Q: What surface does this minibinder cover on its target, an acyl carrier protein from Actinomadura?

The target is: MTADAHAAAVGLVLTVLRSVLGEEPALTPGTALFEVPGFDSLALAAVVERLEDELGPVLPDELLVPESFTTPDDIAAVLVAPALRAQHGGVPS

The starting binder is: MSEEELLKLYERLLKNNEQLEEIIEKLEKEFSEEEAKFVEIYEQARKELAKRFEKTTSPEEKLELLKLMYEEDIERIIRIIIFRRSKRSN

Backbone model:
Amino acid sequence: MTADAHAAAVGLVLTVLRSVLGEEPALTPGTALFEVPGFDSLALAAVVERLEDELGPVLPDELLVPESFTTPDDIAAVLVAPALRAQHGGVPS
Amino acid sequence: MSEEELLKLYERLLKNNEQLEEIIEKLEKEFSEEEAKFVEIYEQARKELAKRFEKTTSPEEKLELLKLMYEEDIERIIRIIIFRRSKRSN
């Protein structure tokens, strides 16, 4: 996946995070979400729901692991993962 | 991290855990035996982490315990998300 696609995904992830948490937390693509005030497991669930409302089912079960949600960059990487794209629309690898 | 910041994070994690338990209680009638077993394991581990947090005086250990509580809560919500998806596709 290209750097442009990843950057667009990060932008969307940051937008969704701000909609869930408000704009007060300082968020960057590398911010550890554990350290963000107000980010907890319920916020994570809200983020997943909003991302899938926007993009459809882009977060497959096999990528729903804690490591995918360490930073906004990590979430964005899941959104652009080749395996997800390969499965979308039934195309083999 | 200051002691005050550690305690504020702990209070938030306690509130989050209560909300998680409420969600789980609403869903538990639909759990398989295996899912119910995992929920029990996570809940027991979470209680032990909180007990340890309250006993230790080490700020470094307190922070590590808060990270473990957070990670446990993340794992639980992920399992809930996957569970809800499986029930929709029945």

A: It covers a largely hydrophobic patch that includes target F34, L44, L64, V65, P66 and F69, along with the acidic D40, E52 and D61. Binder helix 3 supplies most contacts, and helix 1 the rest. Every structure and binding outcome here is computed, not measured. Each candidate makes replacements in the parent sequence, the best binder so far.

Q: Binder R12 grazes target P37 and G38, Y70 rests on target F34 and F39, and R85 forms salt bridges with target E52 and D61. Do R12N, Y70S and R85K strengthen, weaken or preserve binding?

A: They weaken it greatly, by this estimate. N12 and S70 make no lasting contact, and K85 bridges only to target E52. Binder L9, L63 and K67 also leave target F34, suggesting that the tyrosine ring helps organize that cluster.

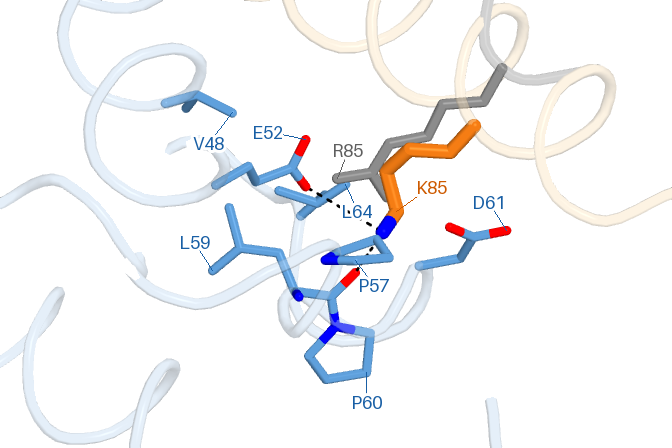
R85K near target E52 and D61, with the old side chain gray, the new one orange and target residues blue. These views use one predicted model apiece and draw its polar contacts as dashes; the text goes by what most predictions agree on, which may be fewer bonds.

Q: Binder N16 touches target D40 and hydrogen-bonds to target S41, while L66 brushes target F34. Would N16D with L66Q outcompete the parent sequence?

A: No, it is predicted to lose badly. No reliable pose emerges, so contacts cannot show which replacement is responsible.

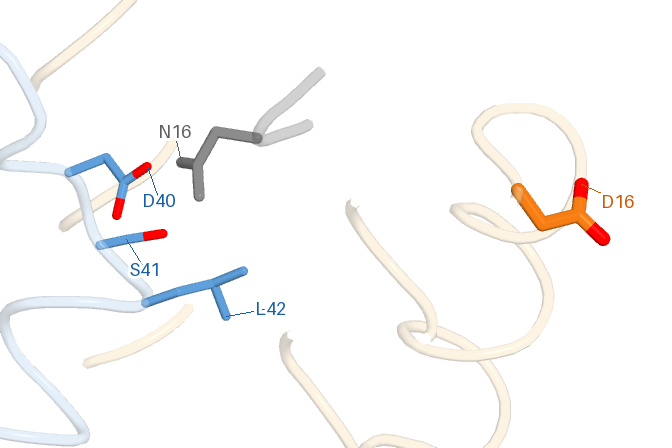
N16D, laid onto the parent's pose, near target D40, S41 and L42.

Q: On helix 3, I81 meets target A45 and V48, and I82 meets target D61 and L64. Estimate whether I81T with I82L improves, impairs or maintains binding.

A: It likely impairs it severely, and the binder's placement becomes uncertain. The smaller, more polar threonine may cover that nonpolar spot poorly, though both changes could contribute.

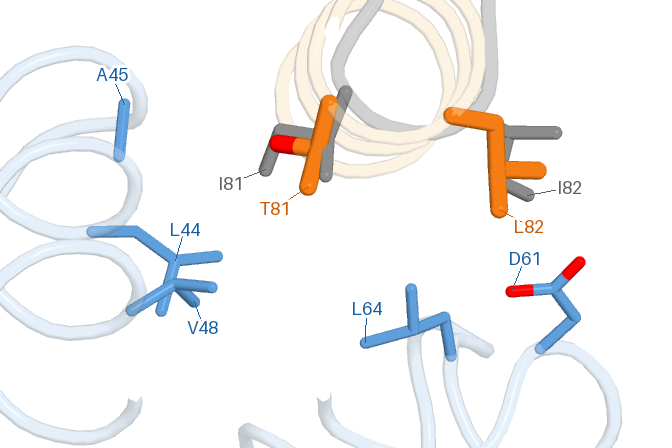
I81T and I82L near target A45, V48, D61 and L64.

Q: Binder Y70 lies against target F34 and F39, and I78 against target L64, V65, P66 and F69. What's the verdict on Y70A with I78L?

A: Unfavourable, with weaker predicted binding. L78 adds target L44, but A70 disengages. Binder L9, L63 and K67 again lose target F34, although I74 picks it up. The missing ring probably outweighs the added packing.

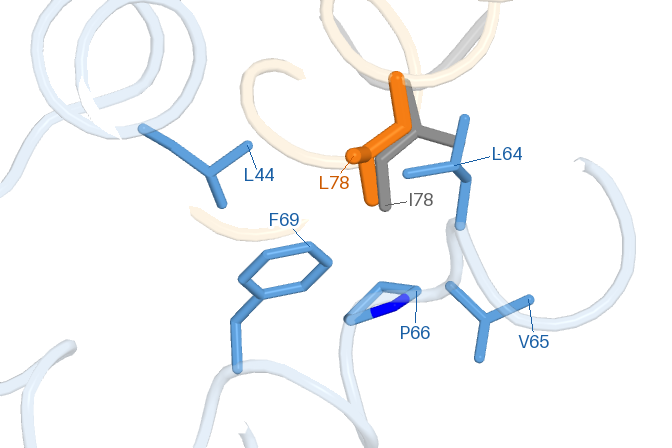
I78L among target L44, L64, V65, P66 and F69.

Q: Binder L63 touches target F34, and R85 pairs with target E52 and D61. What is your best estimate for L63Y with R85K?

A: Binding weakens, by this estimate. Y63 still touches target F34, and K85 keeps both salt bridges and a hydrogen bond to the target L59 backbone, so the contacts leave the loss unexplained.

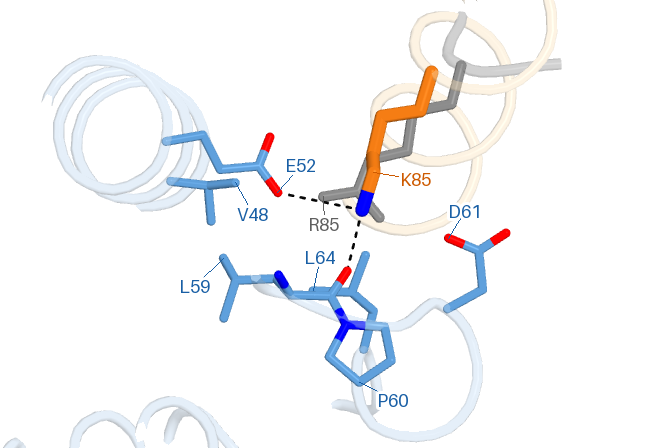
R85K near target E52, L59 and D61.

Q: Binder L20 only skims target S41, as L66 does target F34. Would L20F with L66I beat the parent sequence?

A: No, it is expected to lose by a wide margin. I66 settles against target F34, while F20 finds no stable target contact. Its bulky ring might disturb the binder's own packing, but the contacts give no clear cause.

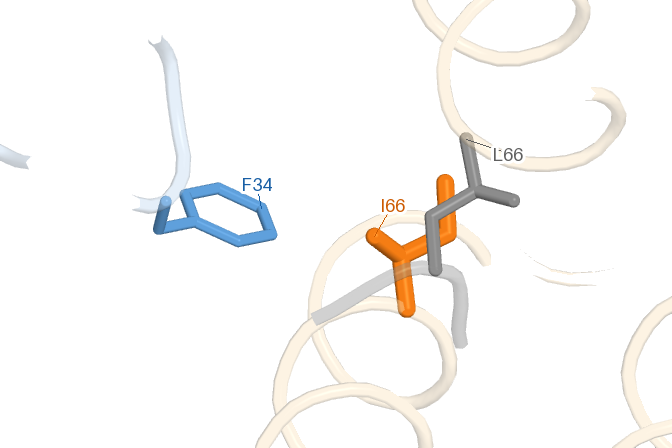
L66I beside target F34.

Q: Binder L9 contacts target F34, L66 grazes it, and I82 sits on target D61 and L64. Estimate the effect of L9D, L66I and I82L.

A: They likely impair binding sharply, with no dependable pose. A charge beside the target's aromatic ring could be costly, but this candidate does not isolate it.

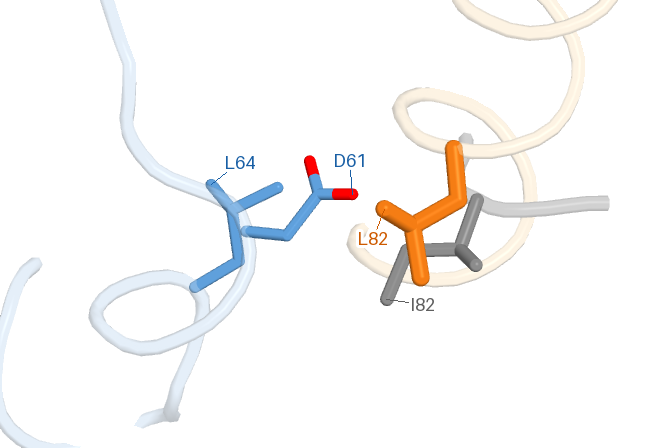
I82L beside target D61 and L64.

Q: What's the verdict on L9Y, I78V and I82E, where the old residues touch target F34, the hollow around target V65, and target D61 and L64, respectively?

A: Very unfavourable, with much weaker predicted binding and no trustworthy pose. Valine may underfill the hollow, and glutamate may repel target D61.

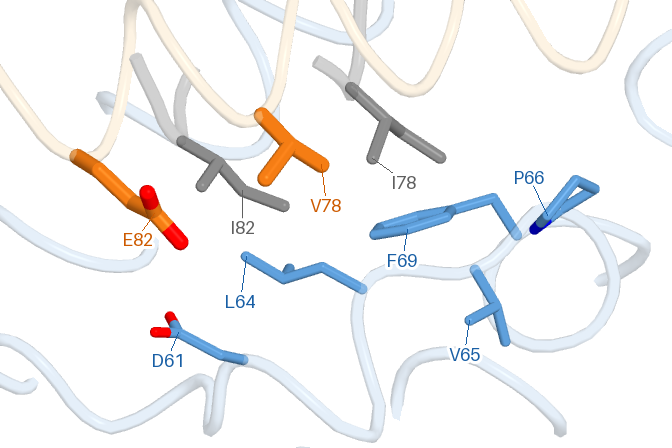
I78V and I82E near target D61, L64, V65, P66 and F69.

Q: Binder Q19 leans on target L42, and I82 on target D61 and L64. Does Q19I with I82K strengthen, weaken or preserve binding?

A: It weakens it greatly, by this estimate. Both positions keep their partners, and K82 adds hydrogen bonds to the backbone of target D61 and L64, but no salt bridge. Those bonds may not repay the cost of pulling a charge out of water.

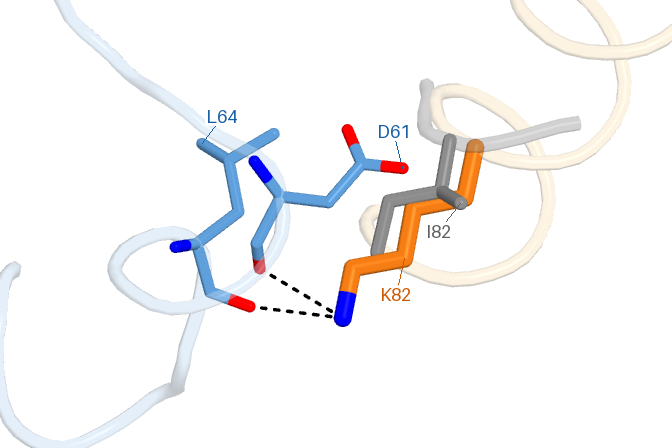
I82K beside target D61 and L64.

Q: Binder L20 and D73 lightly touch target S41, and L63 rests on target F34. Would a candidate with L20M, L63E and D73A outcompete the parent sequence?

A: No, it is predicted to fall far behind, and its pose is unresolved. One possibility is that glutamate makes a poor neighbour for target F34.

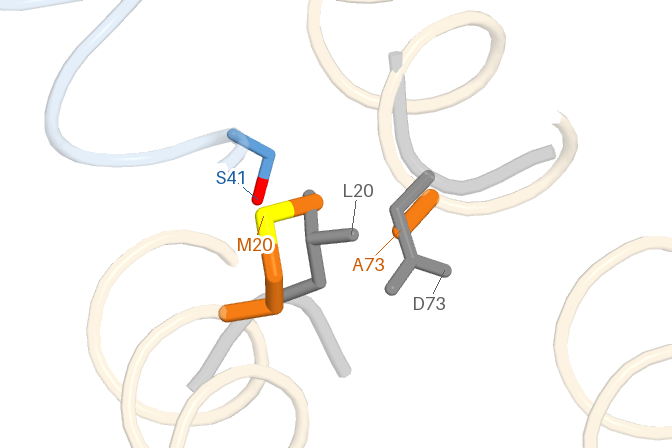
L20M and D73A around target S41.

Q: Binder I23 just reaches target L42, while R85 bridges target E52 and D61. Estimate what I23V with R85V does.

A: It likely impairs binding heavily. There is no reliable pose, but valine cannot form salt bridges, which is a plausible cause.

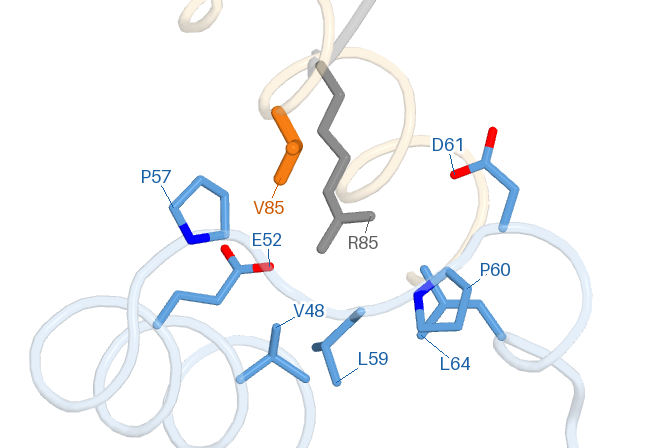
R85V near target E52, L59 and D61.

Q: With binder L66 brushing target F34 and R85 holding those same acids, what's the verdict on L66A with R85K?

A: Neutral. Predicted binding is about unchanged, and the parent sequence stays. A66 still brushes target F34, and K85 keeps both bridges. Lysine therefore seems tolerable, which casts suspicion on its companions in earlier candidates.

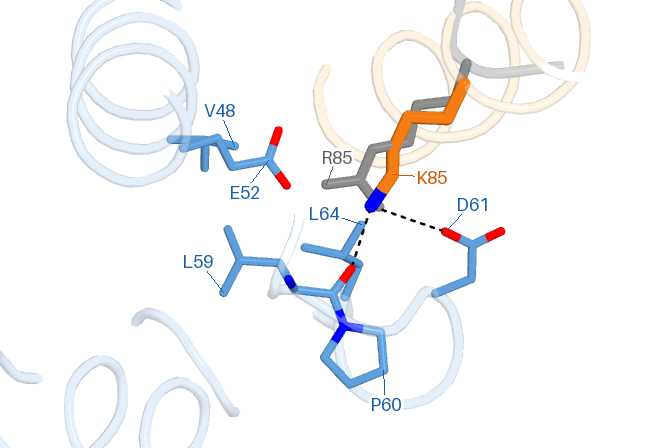
R85K beside target E52, L59 and D61.

Q: Binder F38, on helix 2, has no regular target contact. E75 touches target P66, and I78 occupies the neighbouring hollow. What is your best estimate for F38D, E75A and I78L?

A: Binding strengthens, by this estimate, and all three enter the parent sequence. D38 stays off the target, A75 only grazes target P66, and L78 adds target L44 to the isoleucine's contacts. Leucine may fit better, and removing glutamate may suit an acidic target, but neither effect is isolated.

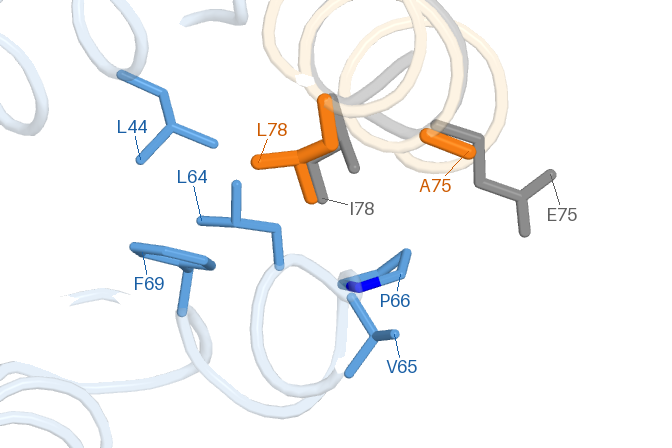
I78L and E75A near target L44, L64, V65, P66 and F69.

Q: Binder R12 skims the target loop at P37 and G38, and D73 skims target S41. Would R12F with D73T outcompete the new parent sequence?

A: No, it is predicted to lose heavily, without a settled pose. Such light contacts hardly explain that; perhaps these charged residues support the binder's fold.

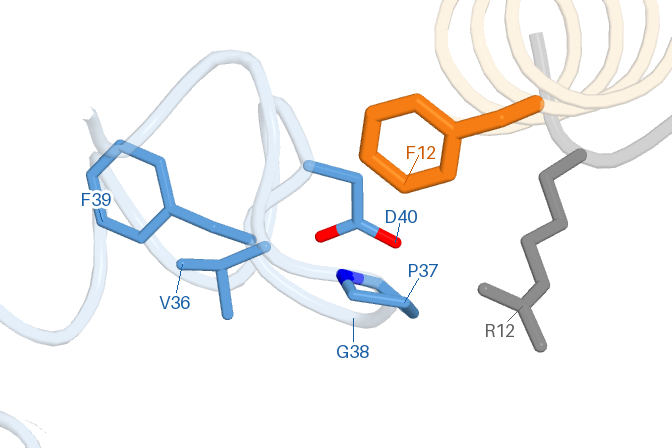
R12F near target V36, P37 and G38.

Q: Binder I23 and A75 graze target L42 and P66, respectively, and I82 meets target D61 and L64. Estimate the effect of I23F, A75L and I82V.

A: They likely impair binding. F23 and L75 press more fully against their partners, and V82 keeps both of its own. The contacts do not explain the decline, but they suggest that extra packing need not help.

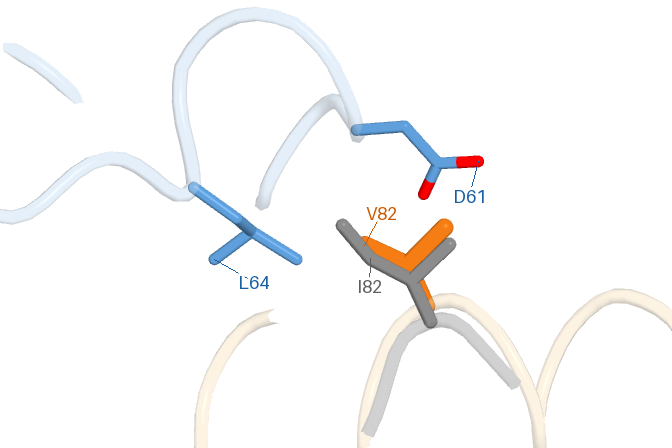
I82V beside target D61 and L64.

Q: Binder L9 touches target F34, and L78 nestles among target L44, L64, V65, P66 and F69. What's the verdict on L9V with L78D?

A: Strongly unfavourable in the prediction, with no credible pose. Burying aspartate's charge in that hydrophobic hollow is the likeliest problem.

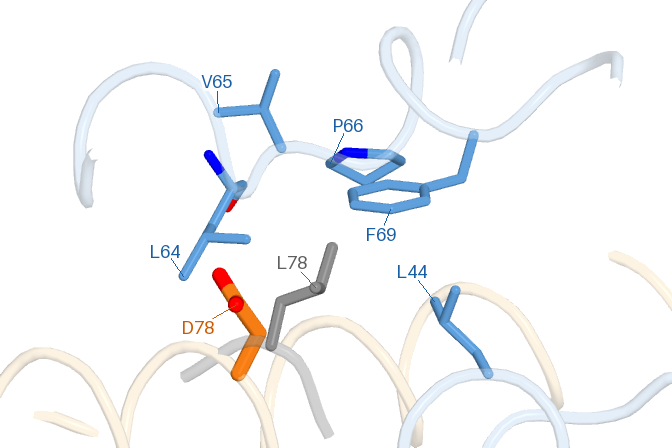
L78D, laid onto the parent's pose, among target L44, L64, V65, P66 and F69.

Q: Binder N16 touches target D40 and hydrogen-bonds to target S41, while I74 contacts target S41, L44 and P66. Does N16D with I74M strengthen, weaken or preserve binding?

A: It strengthens it, by this estimate, and both join the parent sequence. D16 hydrogen-bonds to the side chain and backbone of target S41, despite the like charge of target D40 nearby. M74 keeps the old contacts and also reaches that aspartate. Binder Q19 gains a hydrogen bond to target D40, Y70 gains one to the target F34 backbone, and L20 settles on target S41. Flexible methionine may let the helices seat better. Since N16D also appears in a losing candidate, with L66Q, it cannot simply take the credit.

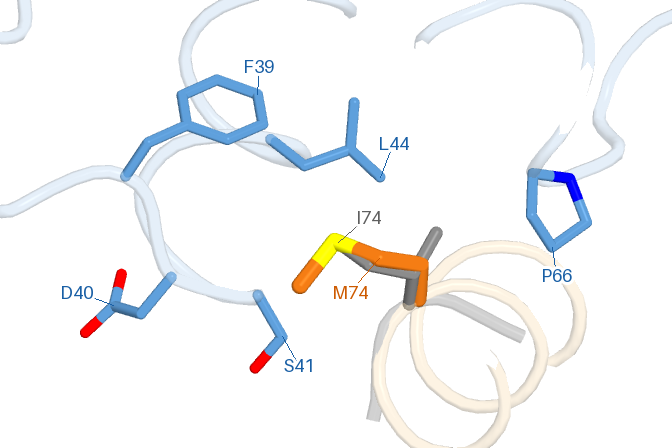
I74M near target D40, S41, L44 and P66.

Q: Binder L66 grazes target F34, and L78 fills the hollow by target L44 and F69. Would L66M with L78I outcompete this parent sequence?

A: No, it is predicted to lose badly. Both positions keep their partners, but binder Y70 loses target F39 and I77 loses target L44. Isoleucine, which branches close to the backbone, may shift helix 3, though L66M could contribute.

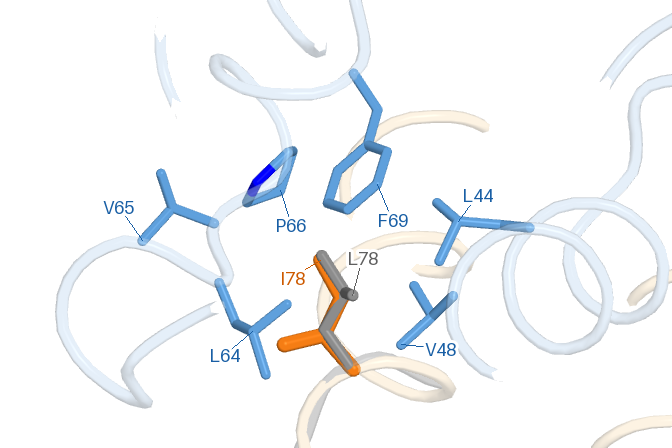
L78I among target L44, L64, V65, P66 and F69.

Q: Which design comes out best overall?

A: The one carrying N16D, F38D, I74M, E75A and I78L, which is predicted to bind far better than the start.

Its sequence is: MSEEELLKLYERLLKDNEQLEEIIEKLEKEFSEEEAKDVEIYEQARKELAKRFEKTTSPEEKLELLKLMYEEDMARILRIIIFRRSKRSN

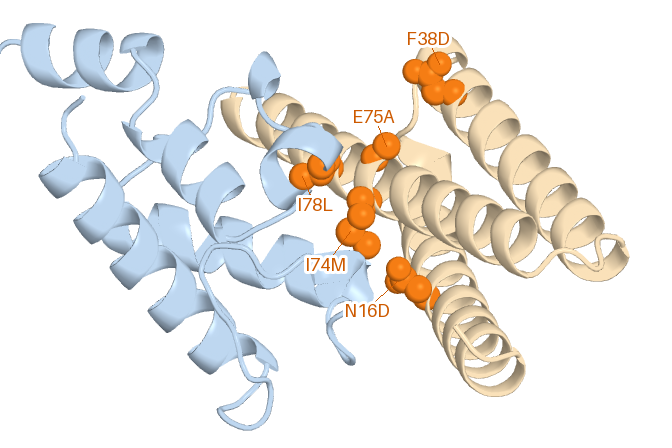
The final complex, with the target pale blue, the binder pale orange and side chains that differ from the start as orange spheres.

Q: What does this target want from a binder?

A: The predictions favor a hydrophobic face on helix 3. Aromatic Y70 covers target F34 and F39, flanked by L63 and K67. Flexible M74 and aliphatic I77, L78, I81 and I82 cover the patch around target L44 and L64. Position 85 calls for a positive side chain facing target E52 and D61, while a small one suffices at 75. On helix 1, they favor hydrogen bonding: R12 to the target V36 backbone, D16 to target S41, and Q19 to target D40.

Because the replacements come in groups, lessons about single positions are inferences. Still, the predictions argue against removing the ring at binder position 70 or the charge at 85, and against putting charges at the hydrophobic positions 9, 63, 78 and 82.